Engineer: What stands out on this target is an exposed tryptophan in a loop. The target is a glyoxylase-like metal-dependent hydrolase of the beta-lactamase superfamily, from Actinomycetes, and the binder is a nanobody. Here are the two chains, each numbered sequentially from its first residue.

Target: MAVVDTAIWSGEPTFPVADAYAHVAEVAYWSGPIEQESALPHSAAARETIRLYGERLRSFEHHDEILPGVRALPATGHTPGHSAILLESAGERLLCVGDTFYDPLQVTNPGWATPWDLDHPASVATRRRILAWAADEQVLLHAYHLPFPGLGRVRRTATSFTWEPIR

Starting nanobody: QVQLQESGGGLVQAGGSLRLSCAASAADFSKYSMGWYRQAPGKERAAAAAATSRGITFAADSVKGRFTISRDNAKNTVYLQMNSLKPEDTAVYYCAAYDYEVPGEPYWGQGTQVTVSS

Co-folded model of the target and the binder:
């Protein structure tokens, strides 16, 4: 949602020649009536982004390779089409987790639902799945909401997970 | 280093309320995310609520709508307002402080007992 505010500059697309990508369920959700109170403050910017990008707004489904080395993975719950983005190049991997968690406390307590997530049980299930996968695969994560630079790895503990930032 | 001291625990009847306080000795309290954990007899310590350094709050499903966390950075204090208390809320309540700039365990308080009678 914060990224939507930067996609438009002075009533025009910030990136006038680039394509924009969104999951089909995101486009459907933001194009329809918005009844969830937590989503209402963002609905105008989301709809304007959809309108201004027009045919340059390309939709994808989960597991699609959107661009070479860029794959959308399911991460629903915050919004219906929320996606994690796997970047892969030359044997290196980076998972961009978006709004899957907002604080390292949600890594150690993955059952803590974010109050404004649209589907709390789904967002908790997504968080648990992504943390388990990231720990097992030892994938570097970018977690936008965590303290700069937001890069780190997840490690299993006896009862949960821990966030290990890189410096 | 951070030292944490909980207070406000005690005995209360079901349906009652308590307010827990956690006073922190920290040079820069505002940088810490703060949590309330509880440990019921025979159970593992579990998170009840948290307030991040940016003021985002979380609550476990079992206490959502009944417990409210707040923080006062000017007083280096975090609070847990507990309403509509149930016997299953009986536990030792611990305050925790997280410094995410360094890896490691959070700082823990000594705990305060909350007992809810039926």
């Amino acid at each position: 949602m914060a990224v939507v505010d930067t996609a438009i500059w002075s009533g025009e697309p910030t990136f006038p020649v680039a394509d924009a990508y969104a999951h089909v369920a995101e486009v459907a959700y933001w194009s329809g009536p918005i009844e969830q109170e937590s989503a209402l403050p963002h609905s105008a910017a989301a709809r304007e982004t959809i309108r201004l990008y027009g045919e340059r707004l390309r939709s994808f489904e989960h597991h699609d390779e959107i661009l070479p080395g860029v794959r959308a993975l399911p991460a629903t719950g915050h919004t219906p089409g929320h996606s994690a983005i796997l970047l892969e190049s030359a044997g290196e991997r980076l998972l961009c987790v978006g709004d899957t968690f907002y604080d390292p406390l949600q890594v150690t307590n993955p059952g803590w639902a974010t109050p404004w997530d649209l589907d709390h049980p789904a967002s908790v299930a997504t968080r648990r799945r992504i943390l388990a996968w990231a720990a097992d695969e030892q994938v570097l994560l970018h977690a936008y909401h965590l303290p700069f630079p937001g890069l780190g790895r997840v490690r299993r503990t006896a009862t949960s997970f821990t966030w290990e930032p890189i410096r | 280093q951070v030292q944490l001291q909980e207070s406000g625990g005690g005995l209360v009847q079901a349906g009652g309320s308590l307010r827990l306080s956690c006073a922190a000795s920290a040079a820069d309290f505002s940088k810490y995310s703060m949590g309330w954990y509880r440990q019921a007899p025979g159970k593992e310590r579990a998170a009840a609520a948290a307030a991040t350094s940016r003021g985002i709050t979380f609550a476990a499903d079992s206490v959502k709508g009944r417990f409210t966390i707040s923080r006062d950075n000017a007083k280096n204090t975090v609070y847990l307002q507990m309403n509509s208390l149930k016997p299953e809320d009986t536990a030792v309540y611990y305050c925790a402080a997280y410094d995410y700039e360094v890896p490691g365990e959070p700082y823990w308080g000594q705990g305060t007992q909350v007992t809810v009678s039926s």

Engineer: Which tryptophan is it, and how does the starting design meet it?

Analyst: It is W112 of the target. Every structure and ranking we discuss is a computer prediction, not a laboratory measurement. In the starting model, the binder's F58, in CDR2, packs against target residues Q106, W112, T114 and P115, while A47 and A50 also touch W112. Nearby, the binder's S33 and Y100 hydrogen-bond to the target's D103, and R54 hydrogen-bonds to the backbone of Y102 and H145. Y98, in CDR3, rests on the target's L105.

Engineer: Take F58 first. What does F58I do, swapping the aromatic ring for a branched aliphatic chain?

Analyst: The variant ranks worse, so the starting design remains the baseline. F58 covers Q106, W112, T114 and P115 of the target. The model does not place I58 reliably, so its new contacts can't be read. A plausible reason is that isoleucine has no flat aromatic face to offer this tryptophan-containing patch.

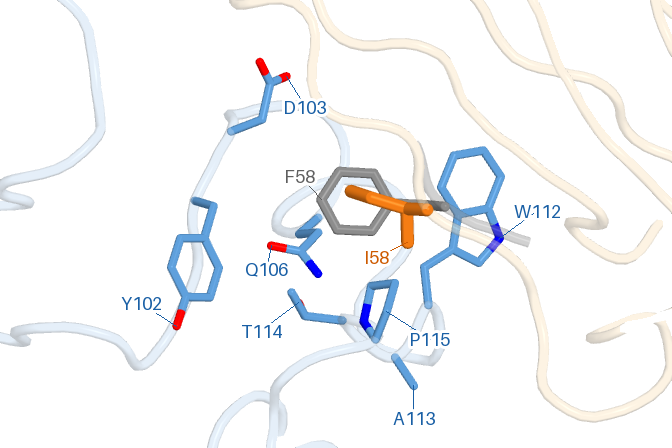
F58I in close-up, with the old side chain gray, the new one orange and target residues blue, including Q106, W112, T114 and P115. Throughout, dashed lines are the polar contacts of just the one model drawn; the description keeps to bonds found in a majority of the models.

Engineer: And R54G/F58I, which also strips the long, charged side chain from CDR2 position 54?

Analyst: It is inferior by the score, and the baseline stays put. R54 starts with hydrogen bonds to the backbone of the target's Y102 and H145, which glycine has no side chain to make. Neither new residue is placed with confidence. F58I alone already ranks worse, so the pair can't show what R54G contributes.

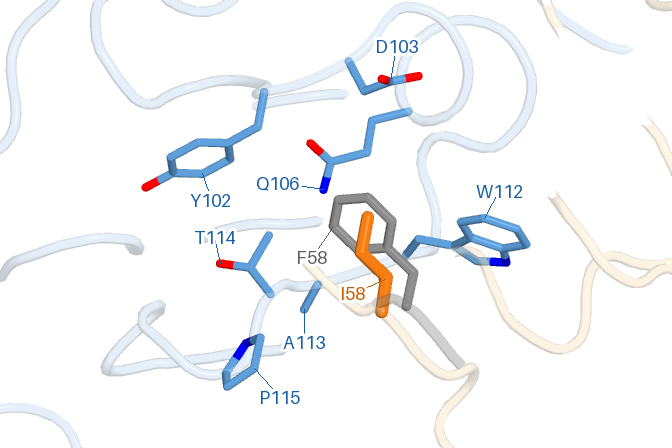
F58I in the R54G/F58I variant, with target residues Q106, W112, A113 and T114 among those drawn.

Engineer: Moving to CDR3, what about Y98H, which trades a phenol ring for a smaller, more polar one?

Analyst: Computed binding goes up by a large margin, and Y98H is carried into the new baseline. Yet H98 still packs on the target's L105, just as Y98 does. Elsewhere, R54 adds a hydrogen bond to the side chain of H145 and Y100 now touches L105, while Y37 loses its contacts with N109 and S33 its packing on L105. This mixed exchange doesn't clearly explain so large a gain.

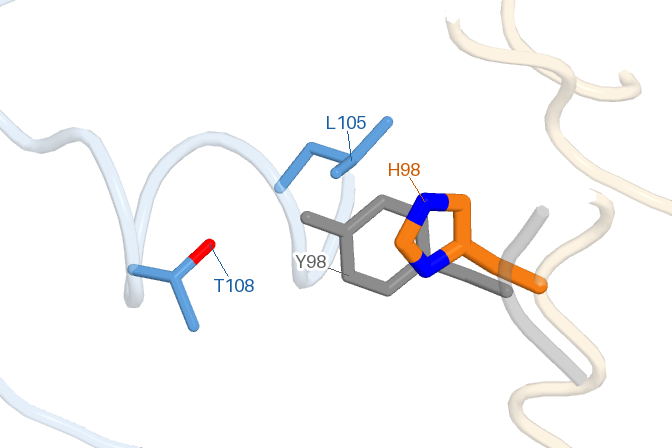
Y98H in close-up, with target residues L105 and T108.

Engineer: Next is G104E, also in CDR3, which puts a negative charge where there was no side chain.

Analyst: It is predicted to be roughly neutral, so G104 stays in the baseline. Neither G104 nor E104 makes a lasting contact with the target. An acid that finds no partner would be expected to change little.

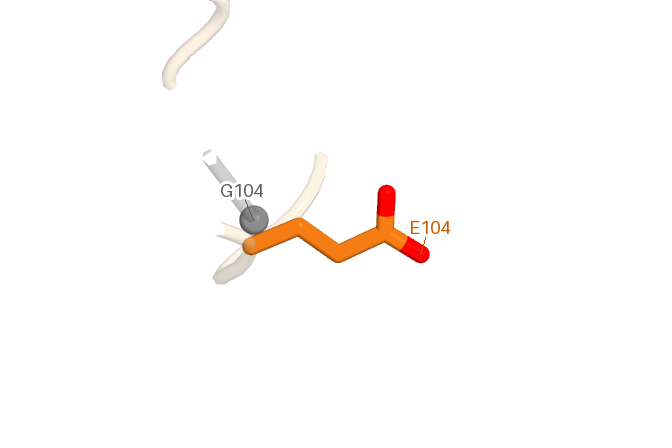
G104E in close-up, with no target residue near enough to be drawn.

Engineer: What of S33K/Y100A? One mutation puts a long, positive side chain in CDR1, and the other cuts a CDR3 tyrosine back to a methyl group.

Analyst: This variant ranks far worse, and neither mutation is kept. In the baseline, S33 hydrogen-bonds to the target's D103, and Y100 packs on P104 and L105. Neither K33 nor A100 has a trustworthy position in the new model. Losing the tyrosine's bulk may well hurt, but the two mutations arrive together, so the blame can't be divided.

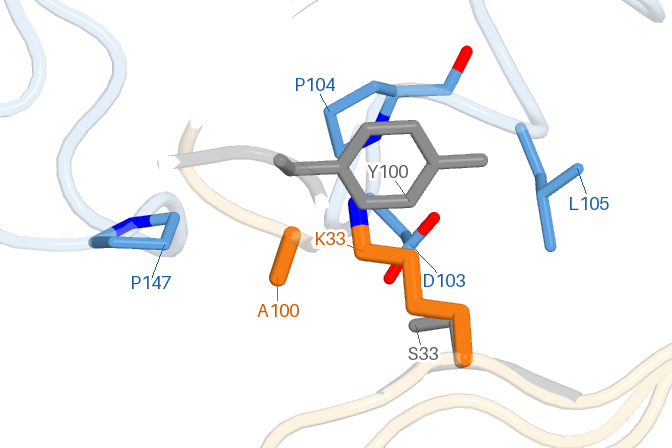
S33K/Y100A laid onto the earlier design's pose, with target residues D103, P104, L105 and P147.

Engineer: Then T57M/G104E, which brings back the CDR3 acid along with a longer, greasier side chain in CDR2.

Analyst: The pair is predicted to boost binding, and both mutations join the baseline. Residue 57 has only marginal contact with the target's P115, as threonine or as methionine. E104 now forms a salt bridge with the target's R167, and Y100 regains a hydrogen bond to D103 while leaving L105. Since G104E alone is about neutral, the gain depends on T57M or on the combination. T57M is never tested by itself, and its contacts don't settle the matter.

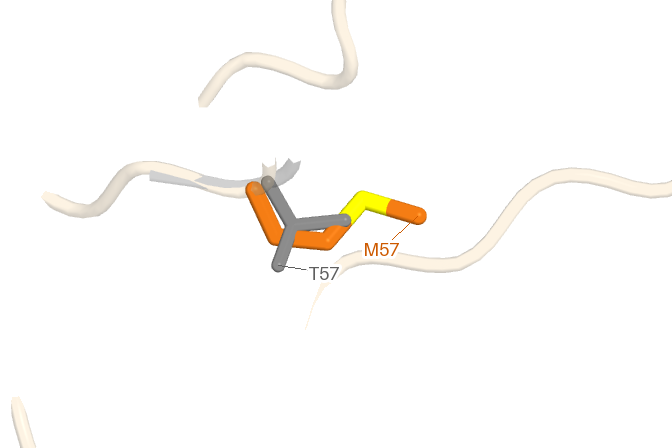
T57M in close-up, with no target residue near enough to be drawn.

Engineer: Back to position 58. Does F58L, aliphatic but more flexible than isoleucine, behave differently?

Analyst: It ranks worse, and F58 stays. F58 packs on Q106, W112 and A113 of the target, and L58 keeps the first two while exchanging A113 for T114. The binder also shifts in its pose. S33 and Y100 lose their hydrogen bonds to D103, and R54 loses its bond to the H145 side chain, although E104 gains one to T162. As with isoleucine, the missing aromatic ring is a likely cause.

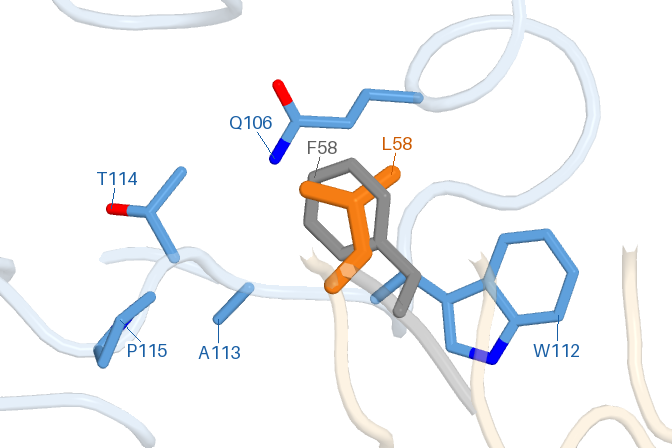
F58L in close-up, with target residues Q106, W112, A113, T114 and P115.

Engineer: How does R54P do, with a rigid residue in place of arginine?

Analyst: It is predicted to be deleterious, so R54 is retained. R54 hydrogen-bonds to both the backbone and the side chain of the target's H145, while P54 has no stable contact at all. Proline also restricts the backbone, which may add to the cost of the lost bonds.

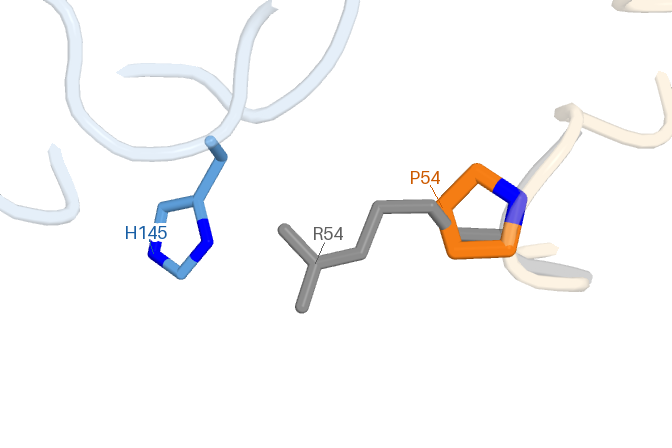
R54P in close-up, with target residue H145.

Engineer: V102A trims a small hydrophobic side chain in CDR3. What happens there?

Analyst: The variant is superior by the score, and V102A enters the baseline. Residue 102 has no steady contact with the target before or after. The visible change is at the neighboring Y100, which leaves D103 and now packs on L146 and W163 of the target, with a hydrogen bond to W163 as well. Perhaps the smaller alanine gives the loop room to settle this way, though that is only an inference.

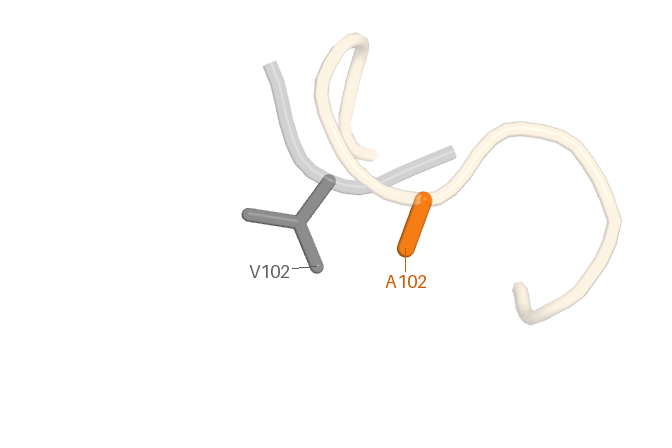
V102A in close-up, with no target residue near enough to be drawn.

Engineer: If position 58 likes an aromatic ring, what does the larger one in F58W do?

Analyst: Computed binding goes down sharply, and F58 remains. W58 touches more of the target than F58 does: it packs on D103, L105, Q106 and W112 and hydrogen-bonds to the backbone of A113. Meanwhile Y100 loses W163 and P165. Tryptophan is probably too bulky here, so its extra contacts come at the expense of others.

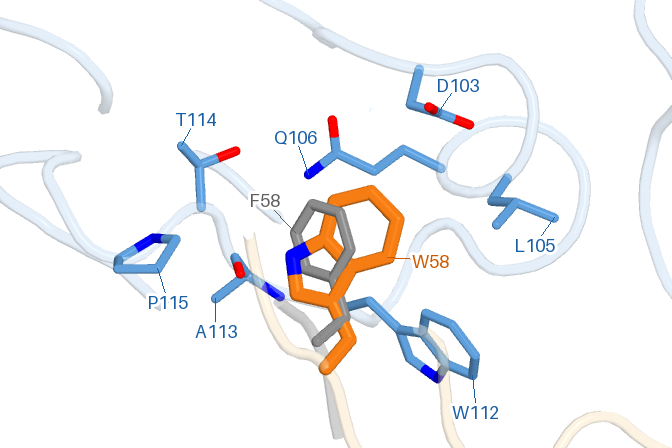
F58W in close-up, with target residues D103, L105, Q106, W112 and A113 among those drawn.

Engineer: Y100F keeps the ring and removes only the hydroxyl. Is that hydroxyl needed?

Analyst: It seems to be, because the variant ranks worse and Y100 is kept. Y100 packs on P104, L146, P147, W163 and P165 of the target and hydrogen-bonds to W163. F100 touches only P104 and L105, and E104 gives up a salt bridge with R155. Phenylalanine can't make the tyrosine's side-chain hydrogen bond, which may be what holds the ring in that pocket.

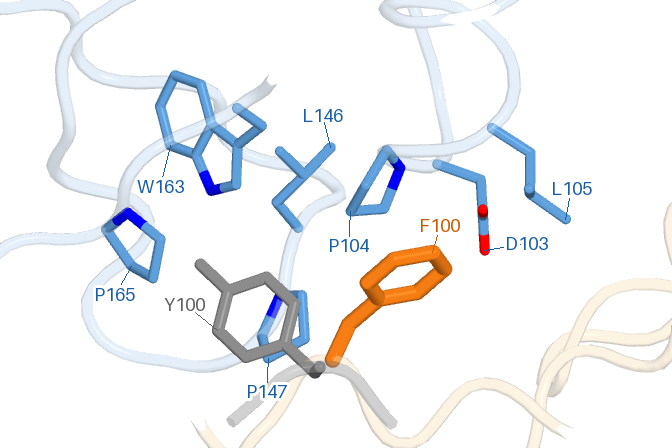
Y100F in close-up, with target residues P104, L105, L146, P147 and W163 among those drawn.

Engineer: And F58L/Y100G, which changes both of those positions at once?

Analyst: It is inferior by the score, and the baseline doesn't change. L58 packs on Q106, W112 and T114 of the target, much as in the earlier F58L variant. G100 has no steady contact where Y100 had a broad set, and the pose shifts. Removing the tyrosine side chain leaves nothing to fill that space, but F58L was already unfavorable alone, so the share due to Y100G stays open.

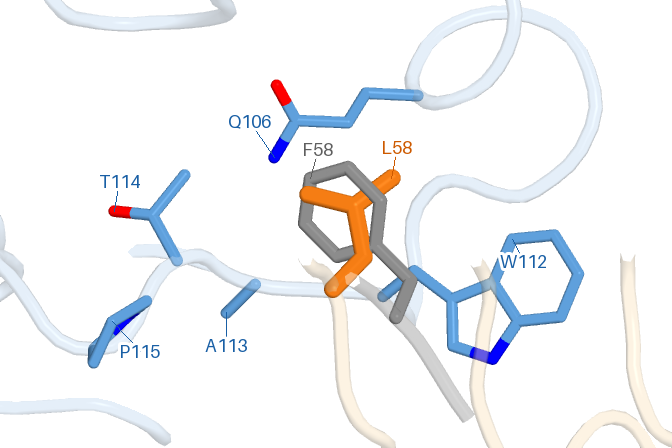
F58L in the F58L/Y100G variant, with target residues Q106, W112, A113, T114 and P115.

Engineer: What about T52I/F58L, which makes another CDR2 position more hydrophobic?

Analyst: That one ranks far worse, and both mutations are dropped. T52 packs on the target's D103, and I52 packs on D103 and L105. L58 again holds Q106 and W112 and takes T114 in place of A113. The local contacts look largely preserved, so they don't account for the size of the drop. T52I may add harm to that of F58L, but it is never tried alone.

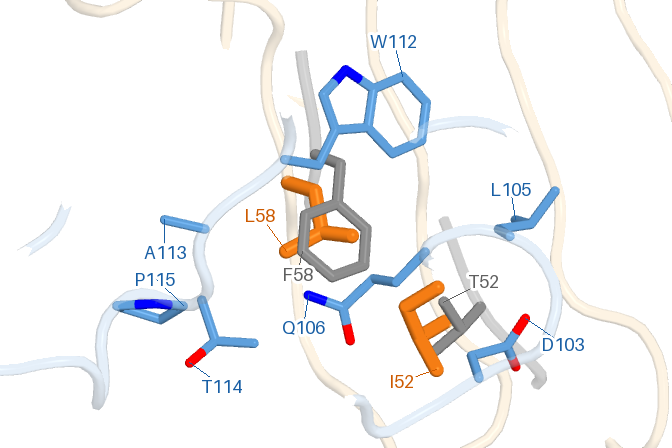
T52I/F58L in close-up, with target residues D103, L105, Q106, W112 and A113 among those drawn.

Engineer: Try position 54 again with R54Q, which is polar but uncharged and shorter.

Analyst: Its ranking is practically level with the baseline, which keeps R54. In the current model R54 hydrogen-bonds to the backbone of the target's H145, and Q54 makes no stable contact. That bond therefore seems to carry little predicted weight, which makes proline's rigidity a likelier part of the trouble with R54P.

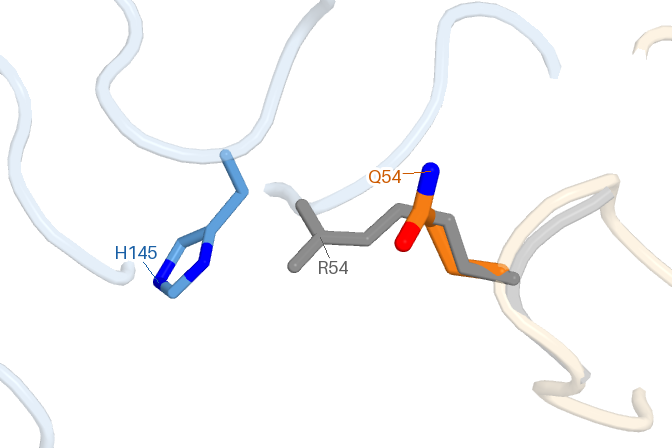
R54Q in close-up, with target residue H145.

Engineer: And Y100D, a short acid in place of the tyrosine?

Analyst: Binding is predicted to diminish greatly, so Y100 stays. D100 still packs on P104 and P147 of the target, but it loses L146, W163 and P165, along with the hydrogen bond to W163. It also sits close to the target's D103, and two negative charges near each other should repel.

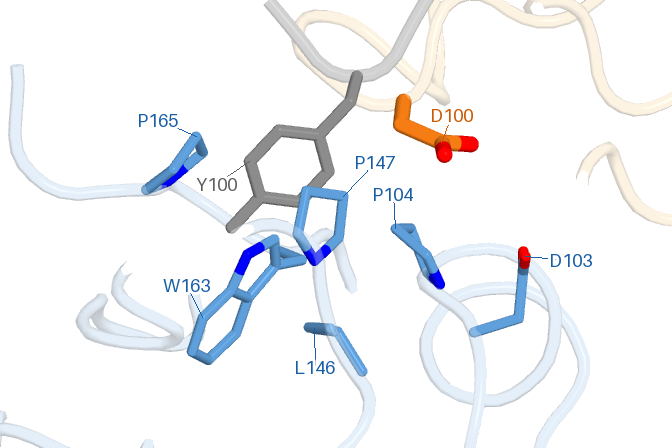
Y100D in close-up, with target residues D103, P104, L146, P147 and W163 among those drawn.

Engineer: Which design stands as the best overall, and what does it carry?

Analyst: It is the baseline with Y98H, T57M, G104E and V102A, and it ranks far better than the starting design.

Final nanobody: QVQLQESGGGLVQAGGSLRLSCAASAADFSKYSMGWYRQAPGKERAAAAAATSRGIMFAADSVKGRFTISRDNAKNTVYLQMNSLKPEDTAVYYCAAHDYEAPEEPYWGQGTQVTVSS

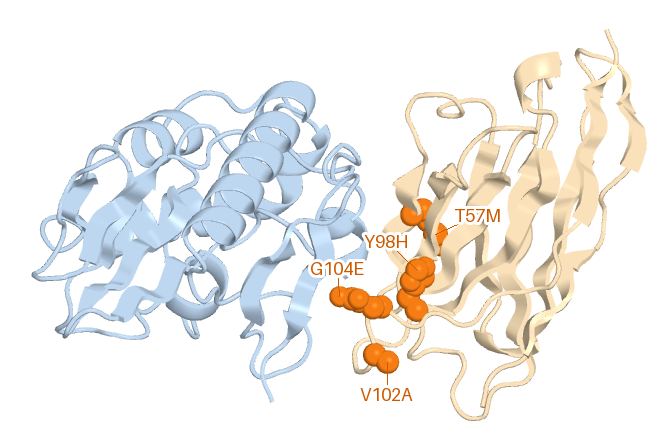
The whole final complex, with the target pale blue, the binder pale orange and the side chains that differ from the start shown as orange spheres.

Engineer: So what does this target want from a binder?

Analyst: The predictions favor two aromatic anchors. At position 58 they prefer phenylalanine against the target's Q106, W112 and A113: isoleucine and leucine lack the ring, and tryptophan appears too large. At position 100 they prefer tyrosine, whose ring packs among P104, L146, P147, W163 and P165 while its side chain hydrogen-bonds to W163. Phenylalanine there ranks worse and aspartate far worse. Alanine and glycine appear only in losing pairs, so their own cost is less certain.

Around those anchors, histidine at 98 is strongly favored over tyrosine against L105, for reasons the contacts leave unclear. Alanine at 102 is preferred to valine, perhaps because it lets Y100 settle. Glutamate at 104 is neutral alone but part of a winning pair with T57M; in the final model it bridges to the target's R155, though it also lies near the like-charged E164. At 54, arginine and glutamine score alike, and proline is best avoided. S33 and T52 both sit by D103 in the final model, and the changes tried there came only in pairs that ranked far worse, so keeping them is the cautious choice. Above all, the predictions advise against adding negative charge beside D103 or giving up either aromatic anchor. Whether the final design truly binds remains unknown.